# Nanobody Recognition of an ArsR Family Regulator

The target was an ArsR family transcriptional regulator from Campylobacteraceae.

Target sequence: MVLNLTNSLQIYKKLLGEKKVEIIEFLATSPDKYGFINLTIDEICKATNSSKPTVIDTLALLRKKGVMKRIKNGVYKLTL

Starting nanobody, numbered sequentially along the chain: QVQLQESGGGLVQPGGSLTLSCAASGYTPGLKITGWFRQAPGKENEGVAAILMILGIPTYADSVKGRFTISRDNAKDTVYLRMNSLKPEDTAIYYCASLVSDVRLRTETIYWGQGTQVTVSS

Modelled complex:
């Protein structure tokens, strides 16, 4: 397999699904200056043109991996 | 904005092991994929391994699969390449590189380190 950084993003899109990668990319650019993401699930769905189950699954994956905390509904923090 | 610093290269005998480190400094929002690339004399640059930083999911070139392991420590913003069962063919300059993808700005920026030499020789 030929691996370069541009191909690496496409590889992850194939492995995880394009929508999950798009949601993760959107969330990685969403923190405010204090590191909080202030977005409801519906707002994430609209911003990424994604289904609610896909957004919920993506958030759950990030929380399971320990790289995101849910502070309350509509408020998250990335722990990168 | 992002600076990458490799370390851990050196001279090792065939069958030996080395671990390379790539420490990042600076902050840039976005999706990060960090990888290792190598260039041997007279050969094209080739990708060795990459990791999706947020989830820790690795990918490998077929030539190193089973021998090399890429990992990351998000707290230290550092990526490691553990190289086992080294062969003379692994001799190269190893470069760390990071792609940062920002969907809001529609940018993909690649940051490169300066490289570290790995020599596998008896």
């Amino acid at each position: 397999m030929v691996l370069n950084l541009t191909n690496s993003l496409q590889i992850y899109k194939k492995l995880l699904g394009e929508k999950k990668v798009e949601i993760i990319e959107f969330l990685a650019t969403s923190p405010d200056k204090y590191g909080f993401i202030n977005l409801t699930i519906d707002e994430i769905c609209k911003a990424t043109n994604s289904s609610k189950p896909t957004v919920i699954d993506t958030l759950a994956l990030l929380r399971k991996k320990g790289v995101m905390k849910r502070i309350k509904n509509g408020v998250y923090k990335l722990t990168l | 904005q992002v600076q990458l610093q490799e370390s851990g290269g050196g001279l090792v005998q065939p069958g030996g092991s080395l671990t390379l480190s790539c420490a990042a400094s600076g902050y840039t929002p976005g999706l990060k994929i960090t990888g290792w690339f190598r260039q041997a004399p007279g050969k094209e640059n080739e990708g060795v391994a990459a990791i999706l930083m947020i989830l820790g999911i690795p990918t490998y070139a077929d030539s190193v699969k089973g021998r090399f392991t890429i990992s990351r420590d998000n707290a230290k913003d550092t990526v490691y390449l553990r190289m086992n069962s080294l062969k003379p063919e692994d001799t190269a300059i190893y470069y760390c590189a990071s792609l940062v993808s920002d969907v809001r700005l529609r940018t993909e920026t690649i940051y490169w380190g300066q490289g570290t030499q790995v020599t596998v020789s008896s």

All structures and binding outcomes here were computed, and none was measured.

## 1. G30N

With G30N in place, the binder was predicted to fall far below the template, the best design so far. In CDR1, G30 had formed a backbone-to-backbone hydrogen bond with target A28. The candidate yielded no reliable bound structure, so the cause was uncertain, but this close approach may have left no room for a side chain.

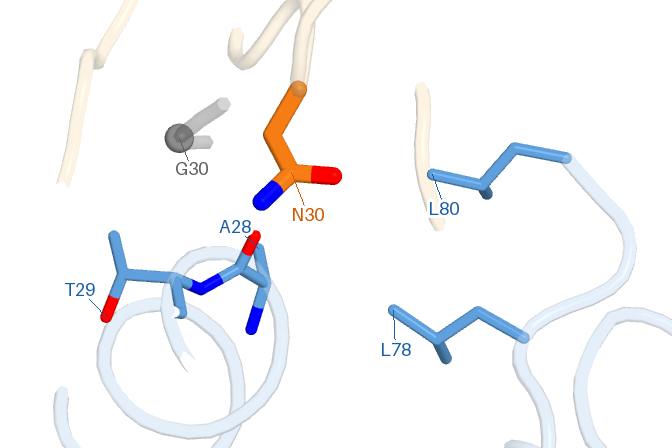
G30N overlaid on the earlier pose near target A28 and T29, with the old residue gray, the new orange and the target's residues blue. Only one of the repeated predictions is pictured each time, with dashes for its possible hydrogen bonds; some don't hold up in repeat predictions, and the text doesn't count them.

## 2. S101W

The S101W candidate was predicted to bind far worse. In CDR3, the small serine had hydrogen-bonded to target E25, and with tryptophan no dependable complex emerged. The bulky indole probably could not fit where the hydroxyl had sat.

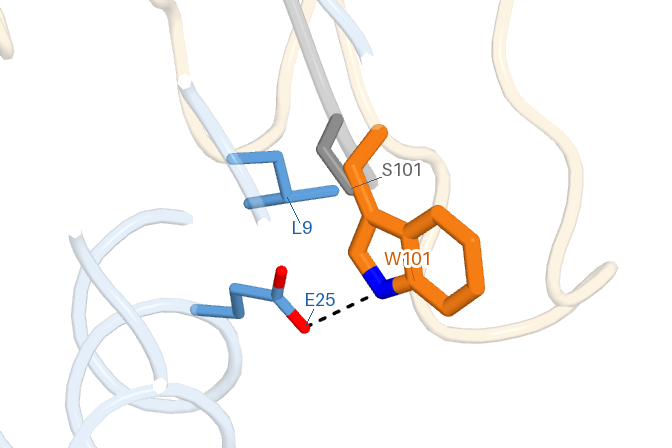
S101W with target L9 and E25.

## 3. V103T

Applied to the template, V103T was neutral for predicted binding. This CDR3 valine had rested against target E25 and F26, with its backbone hydrogen-bonded to E25. Threonine, similar in shape but more polar, kept only the packing against E25. The lost contacts apparently cost little, and the template retained valine.

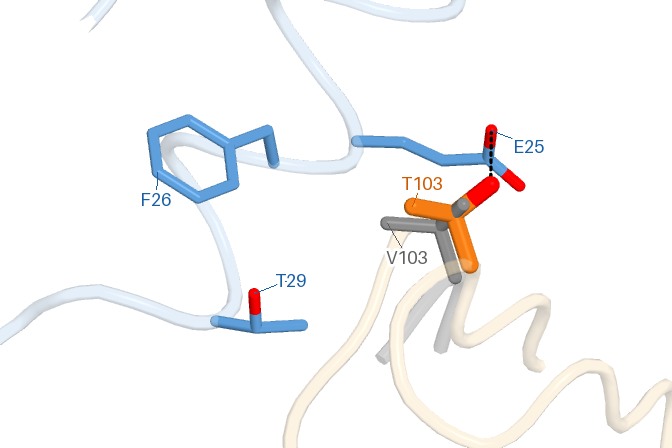
V103T with target E25, F26 and T29.

## 4. R104Q

R104Q moved predicted binding in neither direction and was not adopted. The CDR3 arginine had lain along target F26, T29 and S30, hydrogen-bonding to T29 and S30. Glutamine engaged only T29, through packing and hydrogen bonds to its side chain and backbone, while binder V103 lost its backbone bond to target E25. A positive charge therefore seemed dispensable here.

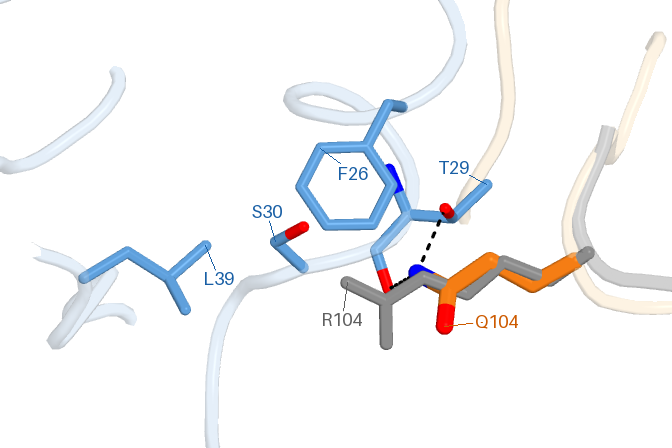
R104Q with target F26, T29 and S30.

## 5. L55V

When L55V was introduced, predicted affinity fell. In CDR2, leucine had reached the helical target residues L61 and K65, whereas the shorter valine only grazed L62 and K65. In CDR3, binder D102 also lost contact with target T29, and binder R104 with target F26. Leucine's reach appeared to matter.

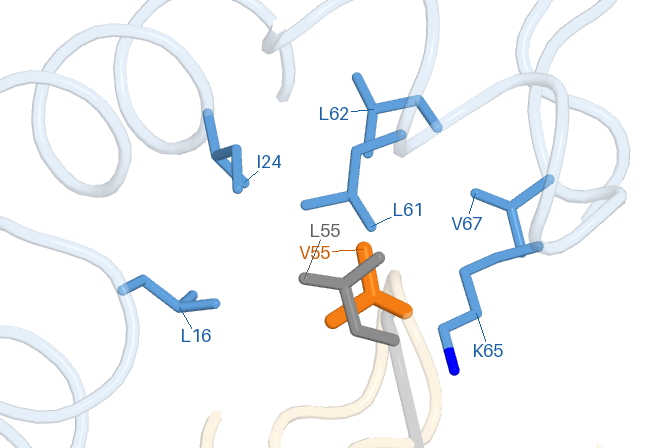
L55V with target L61, L62 and K65.

## 6. V103I

With V103I in place, the binder outperformed the template in prediction. Isoleucine preserved valine's packing against target E25 and F26 and its backbone bond to E25, and extended to target E22. Neighboring binder D102 gained its own backbone hydrogen bond to E25. The extra carbon plausibly seated the loop more snugly against the helix. This candidate became the template.

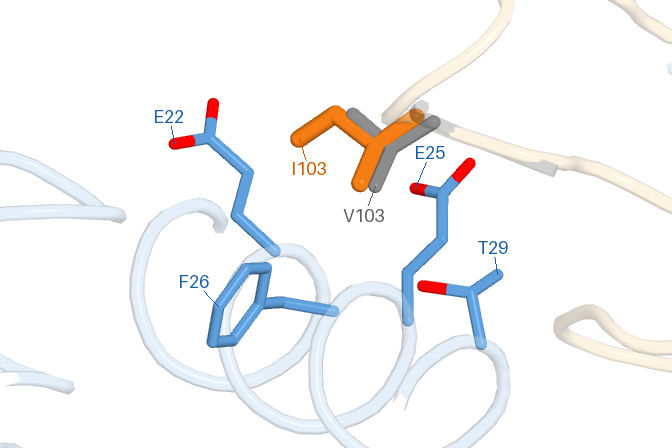
V103I with target E22, E25 and F26.

## 7. I33V

The I33V candidate was expected to bind about as well as the template. In CDR1, isoleucine had covered target S8, L9 and Y12, but valine reached only Y12. Binder A50 gained contact with target L3, while binder L55 lost target L61. A smaller nonpolar residue seemed tolerable, though I33 stayed.

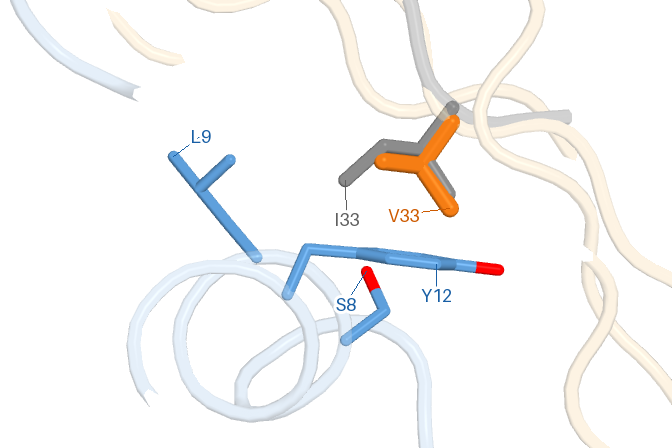
I33V with target S8, L9 and Y12.

## 8. I103K

Applied to the template, I103K strongly disfavored predicted binding. Isoleucine had fitted against target E22, E25 and F26, and the lysine candidate could not be placed with confidence. The nearby glutamates might have attracted a positive charge, but valine, threonine and isoleucine are all compact and beta-branched, suggesting that shape counted for more.

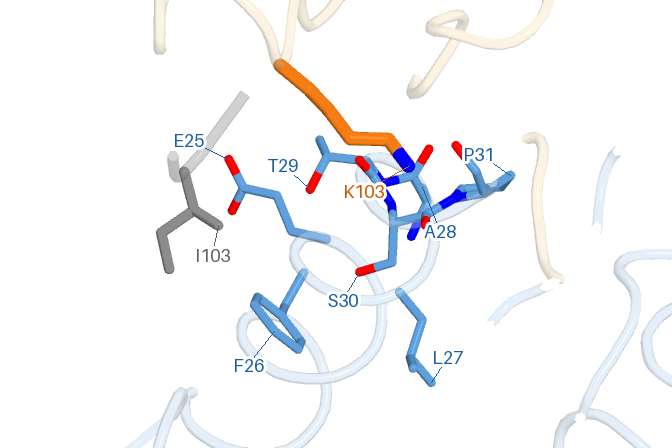
I103K overlaid on the earlier pose near target E25, F26 and T29.

## 9. L52P

For L52P, the predicted direction of binding was downward. This CDR2 leucine had met target Y12 through both packing and a backbone hydrogen bond. Proline, which lacks an amide hydrogen and constrains the backbone, kept only the packing.

Binder A50 also lost its backbone bond to Y12, binder I33 its contact with Y12, and binder I54 its contact with target L62. New links to Y12, through packing by binder L31 and a backbone bond from binder I54, apparently did not compensate.

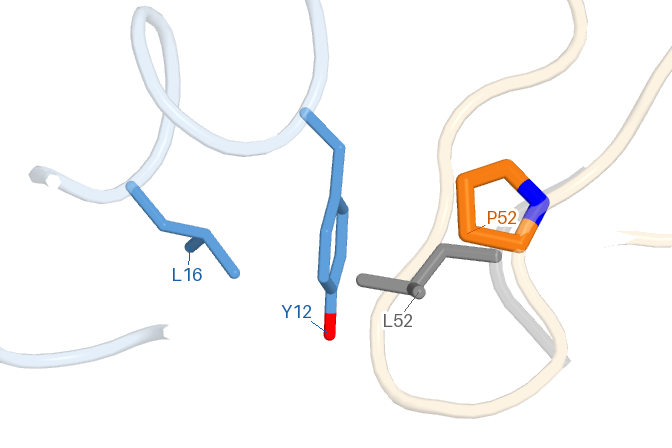
L52P with target Y12 and L16.

## 10. I33K

When I33K was introduced, predicted affinity dropped sharply. Isoleucine had lain against target S8, L9 and Y12, and lysine gave no credible bound model. Since valine had been tolerated, the likely difficulty was burying a long, charged side chain against a largely nonpolar helix face.

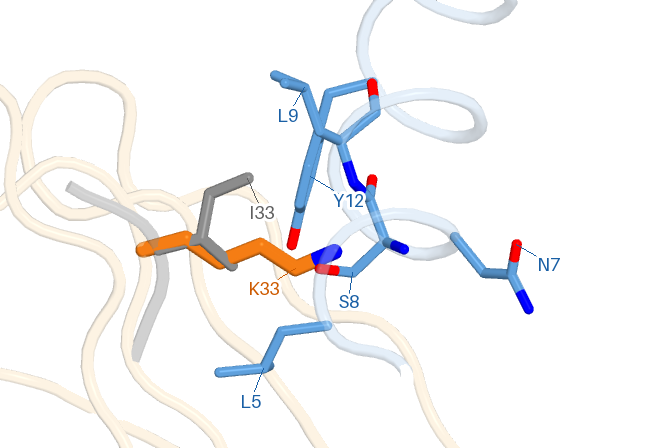
I33K overlaid on the earlier pose near target S8, L9 and Y12.

## 11. T59N

With T59N in place, the binder matched the template in prediction. The CDR2 threonine had leaned against target Y12, and asparagine formed a hydrogen bond to it instead. Tyrosine offers both a ring and a hydroxyl, which may explain why either contact served. T59 was retained.

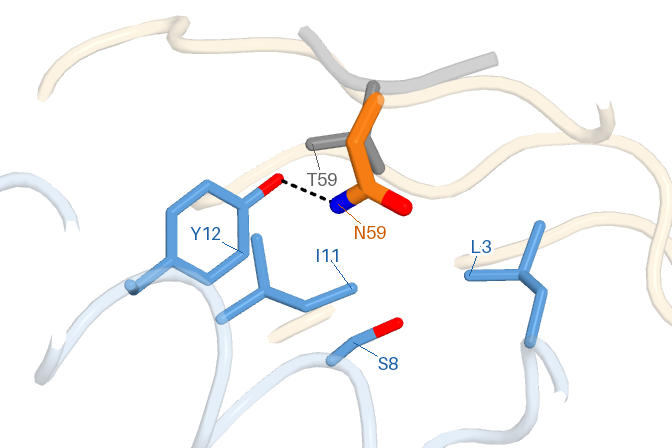
T59N with target S8, I11 and Y12.

## 12. I54Y

The I54Y candidate was predicted to bind less well. In CDR2, isoleucine had nestled among target I24, L62, V67 and L80. Tyrosine kept I24 and L80 and reached A28, but lost L62 and V67, while binder L55 gained contact with target I24. The flat, hydroxyl-bearing ring probably fitted this aliphatic cluster poorly.

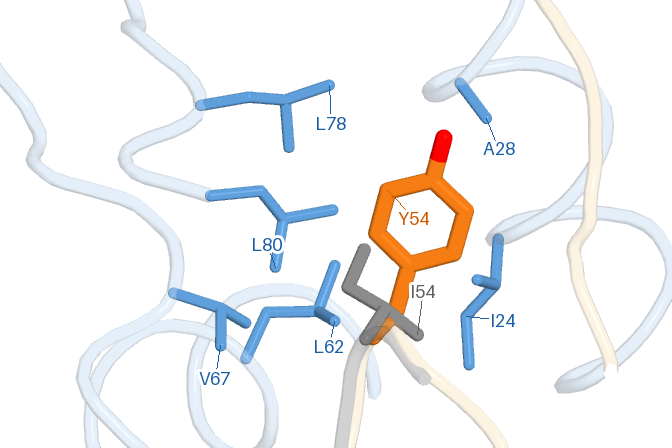
I54Y with target I24, A28, L62, V67 and L80.

## 13. L55V

Applied to the template now carrying I103, L55V disfavored predicted binding. Leucine had contacted target L61, L62 and K65, while valine merely brushed L62 and K65. Binder I54 lost target V67, although binder A50 gained target L3. The similar result in both backgrounds suggested a real preference for the longer side chain.

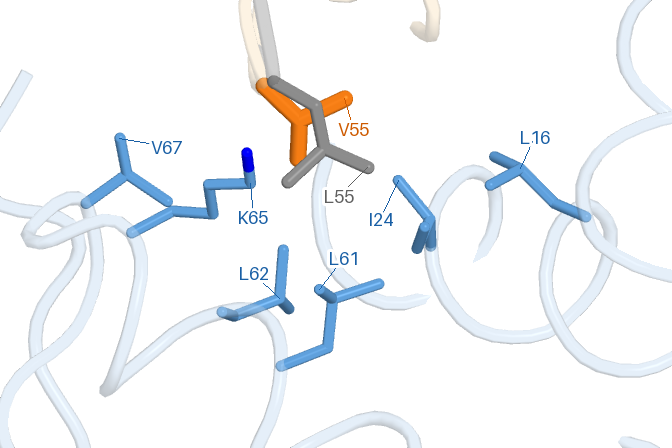
L55V with target L61, L62 and K65.

## 14. I110Y

I110Y moved predicted binding steeply upward. This CDR3 isoleucine had touched only L5, in the target's N-terminal helix. Tyrosine spanned both L5 and T6, and binder A50 gained contact with target L3. The broad ring plausibly covered more of the helix, although the added contacts were modest for so large a gain. This candidate became the template.

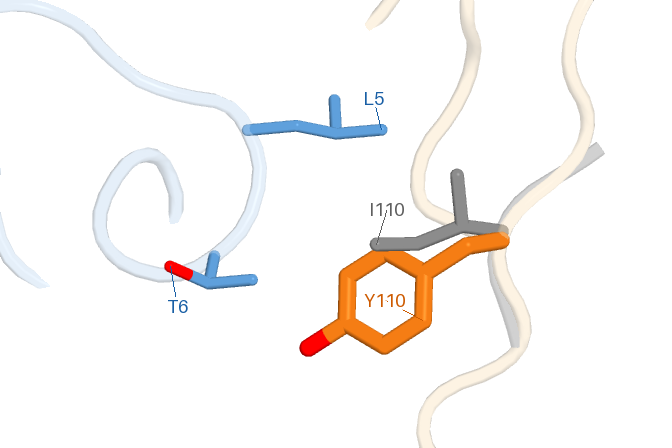
I110Y with target L5 and T6.

## 15. S101W

When S101W was introduced into the template carrying I103 and Y110, predicted affinity fell drastically. Serine's hydrogen bond to target E25 was removed, and again no trustworthy complex was obtained. Improvements elsewhere did not offset what was probably a lack of space.

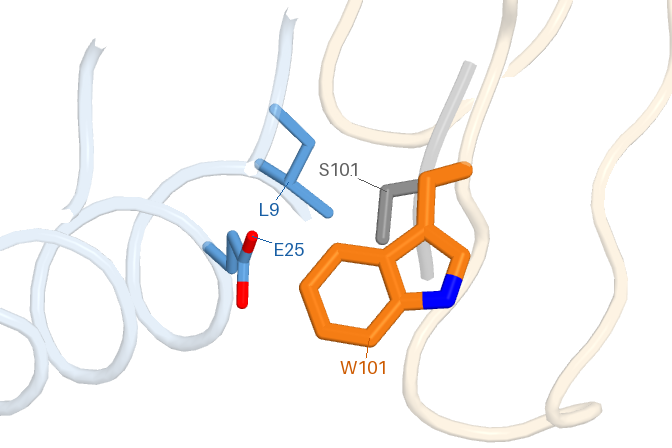
S101W with target L9 and E25.

## 16. D102N

With D102N in place, the binder was predicted to surpass the template. Like aspartate, asparagine at this CDR3 position touched target T29 and hydrogen-bonded to target E25 through its backbone, so the contacts did not explain the gain. Removing a negative charge near E25 may have eased repulsion. The replacement was kept.

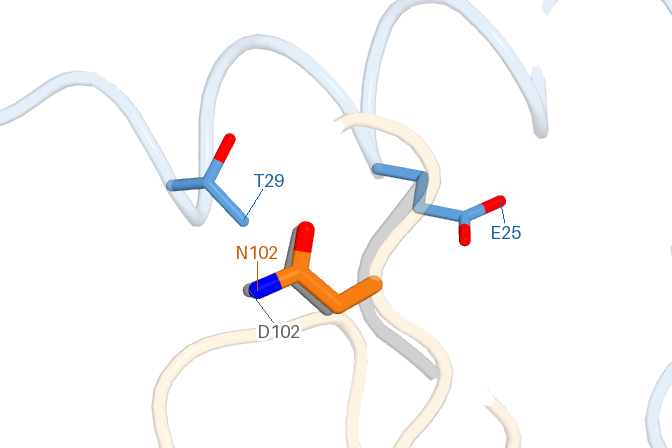
D102N with target E25 and T29.

## What the predictions favored

The best design combined V103I, I110Y and D102N. It had a confidently modelled interface and was predicted to bind far better than the starting nanobody.

Final sequence: QVQLQESGGGLVQPGGSLTLSCAASGYTPGLKITGWFRQAPGKENEGVAAILMILGIPTYADSVKGRFTISRDNAKDTVYLRMNSLKPEDTAIYYCASLVSNIRLRTETYYWGQGTQVTVSS

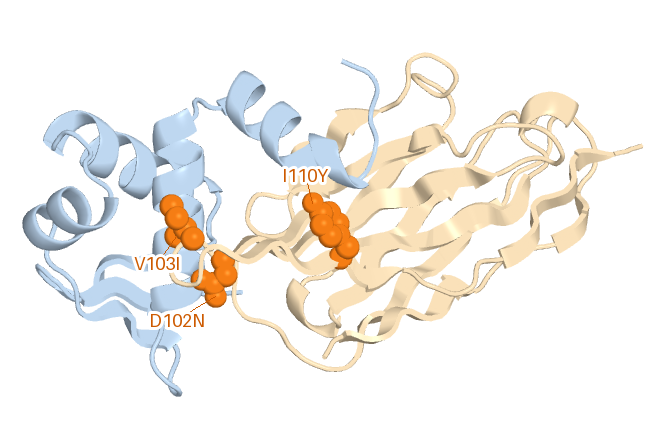
The final complex, with the target pale blue, the binder pale orange and side chains differing from the start shown as orange spheres.

At the target's N-terminal helix, the predictions favored a broad aromatic side chain at binder position 110, covering target L5 and T6, and a compact nonpolar one at position 33. Target Y12 was held by backbone hydrogen bonds from binder A50, L52 and I57, while position 59 accepted either threonine or asparagine. The patch around target I24, L61, L62 and V67 favored aliphatic side chains of sufficient reach, supplied by binder I54 and L55.

Along the target helix bearing E25, the preferred binder residues were a small hydrogen-bonding serine at 101, a neutral asparagine at 102 and a branched, nonpolar isoleucine at 103. Arginine and glutamine served about equally at 104.

The predictions argued against lysine at binder positions 33 and 103, bulky aromatics at 54 and 101, proline at 52, shortening L55, and replacing G30 with asparagine.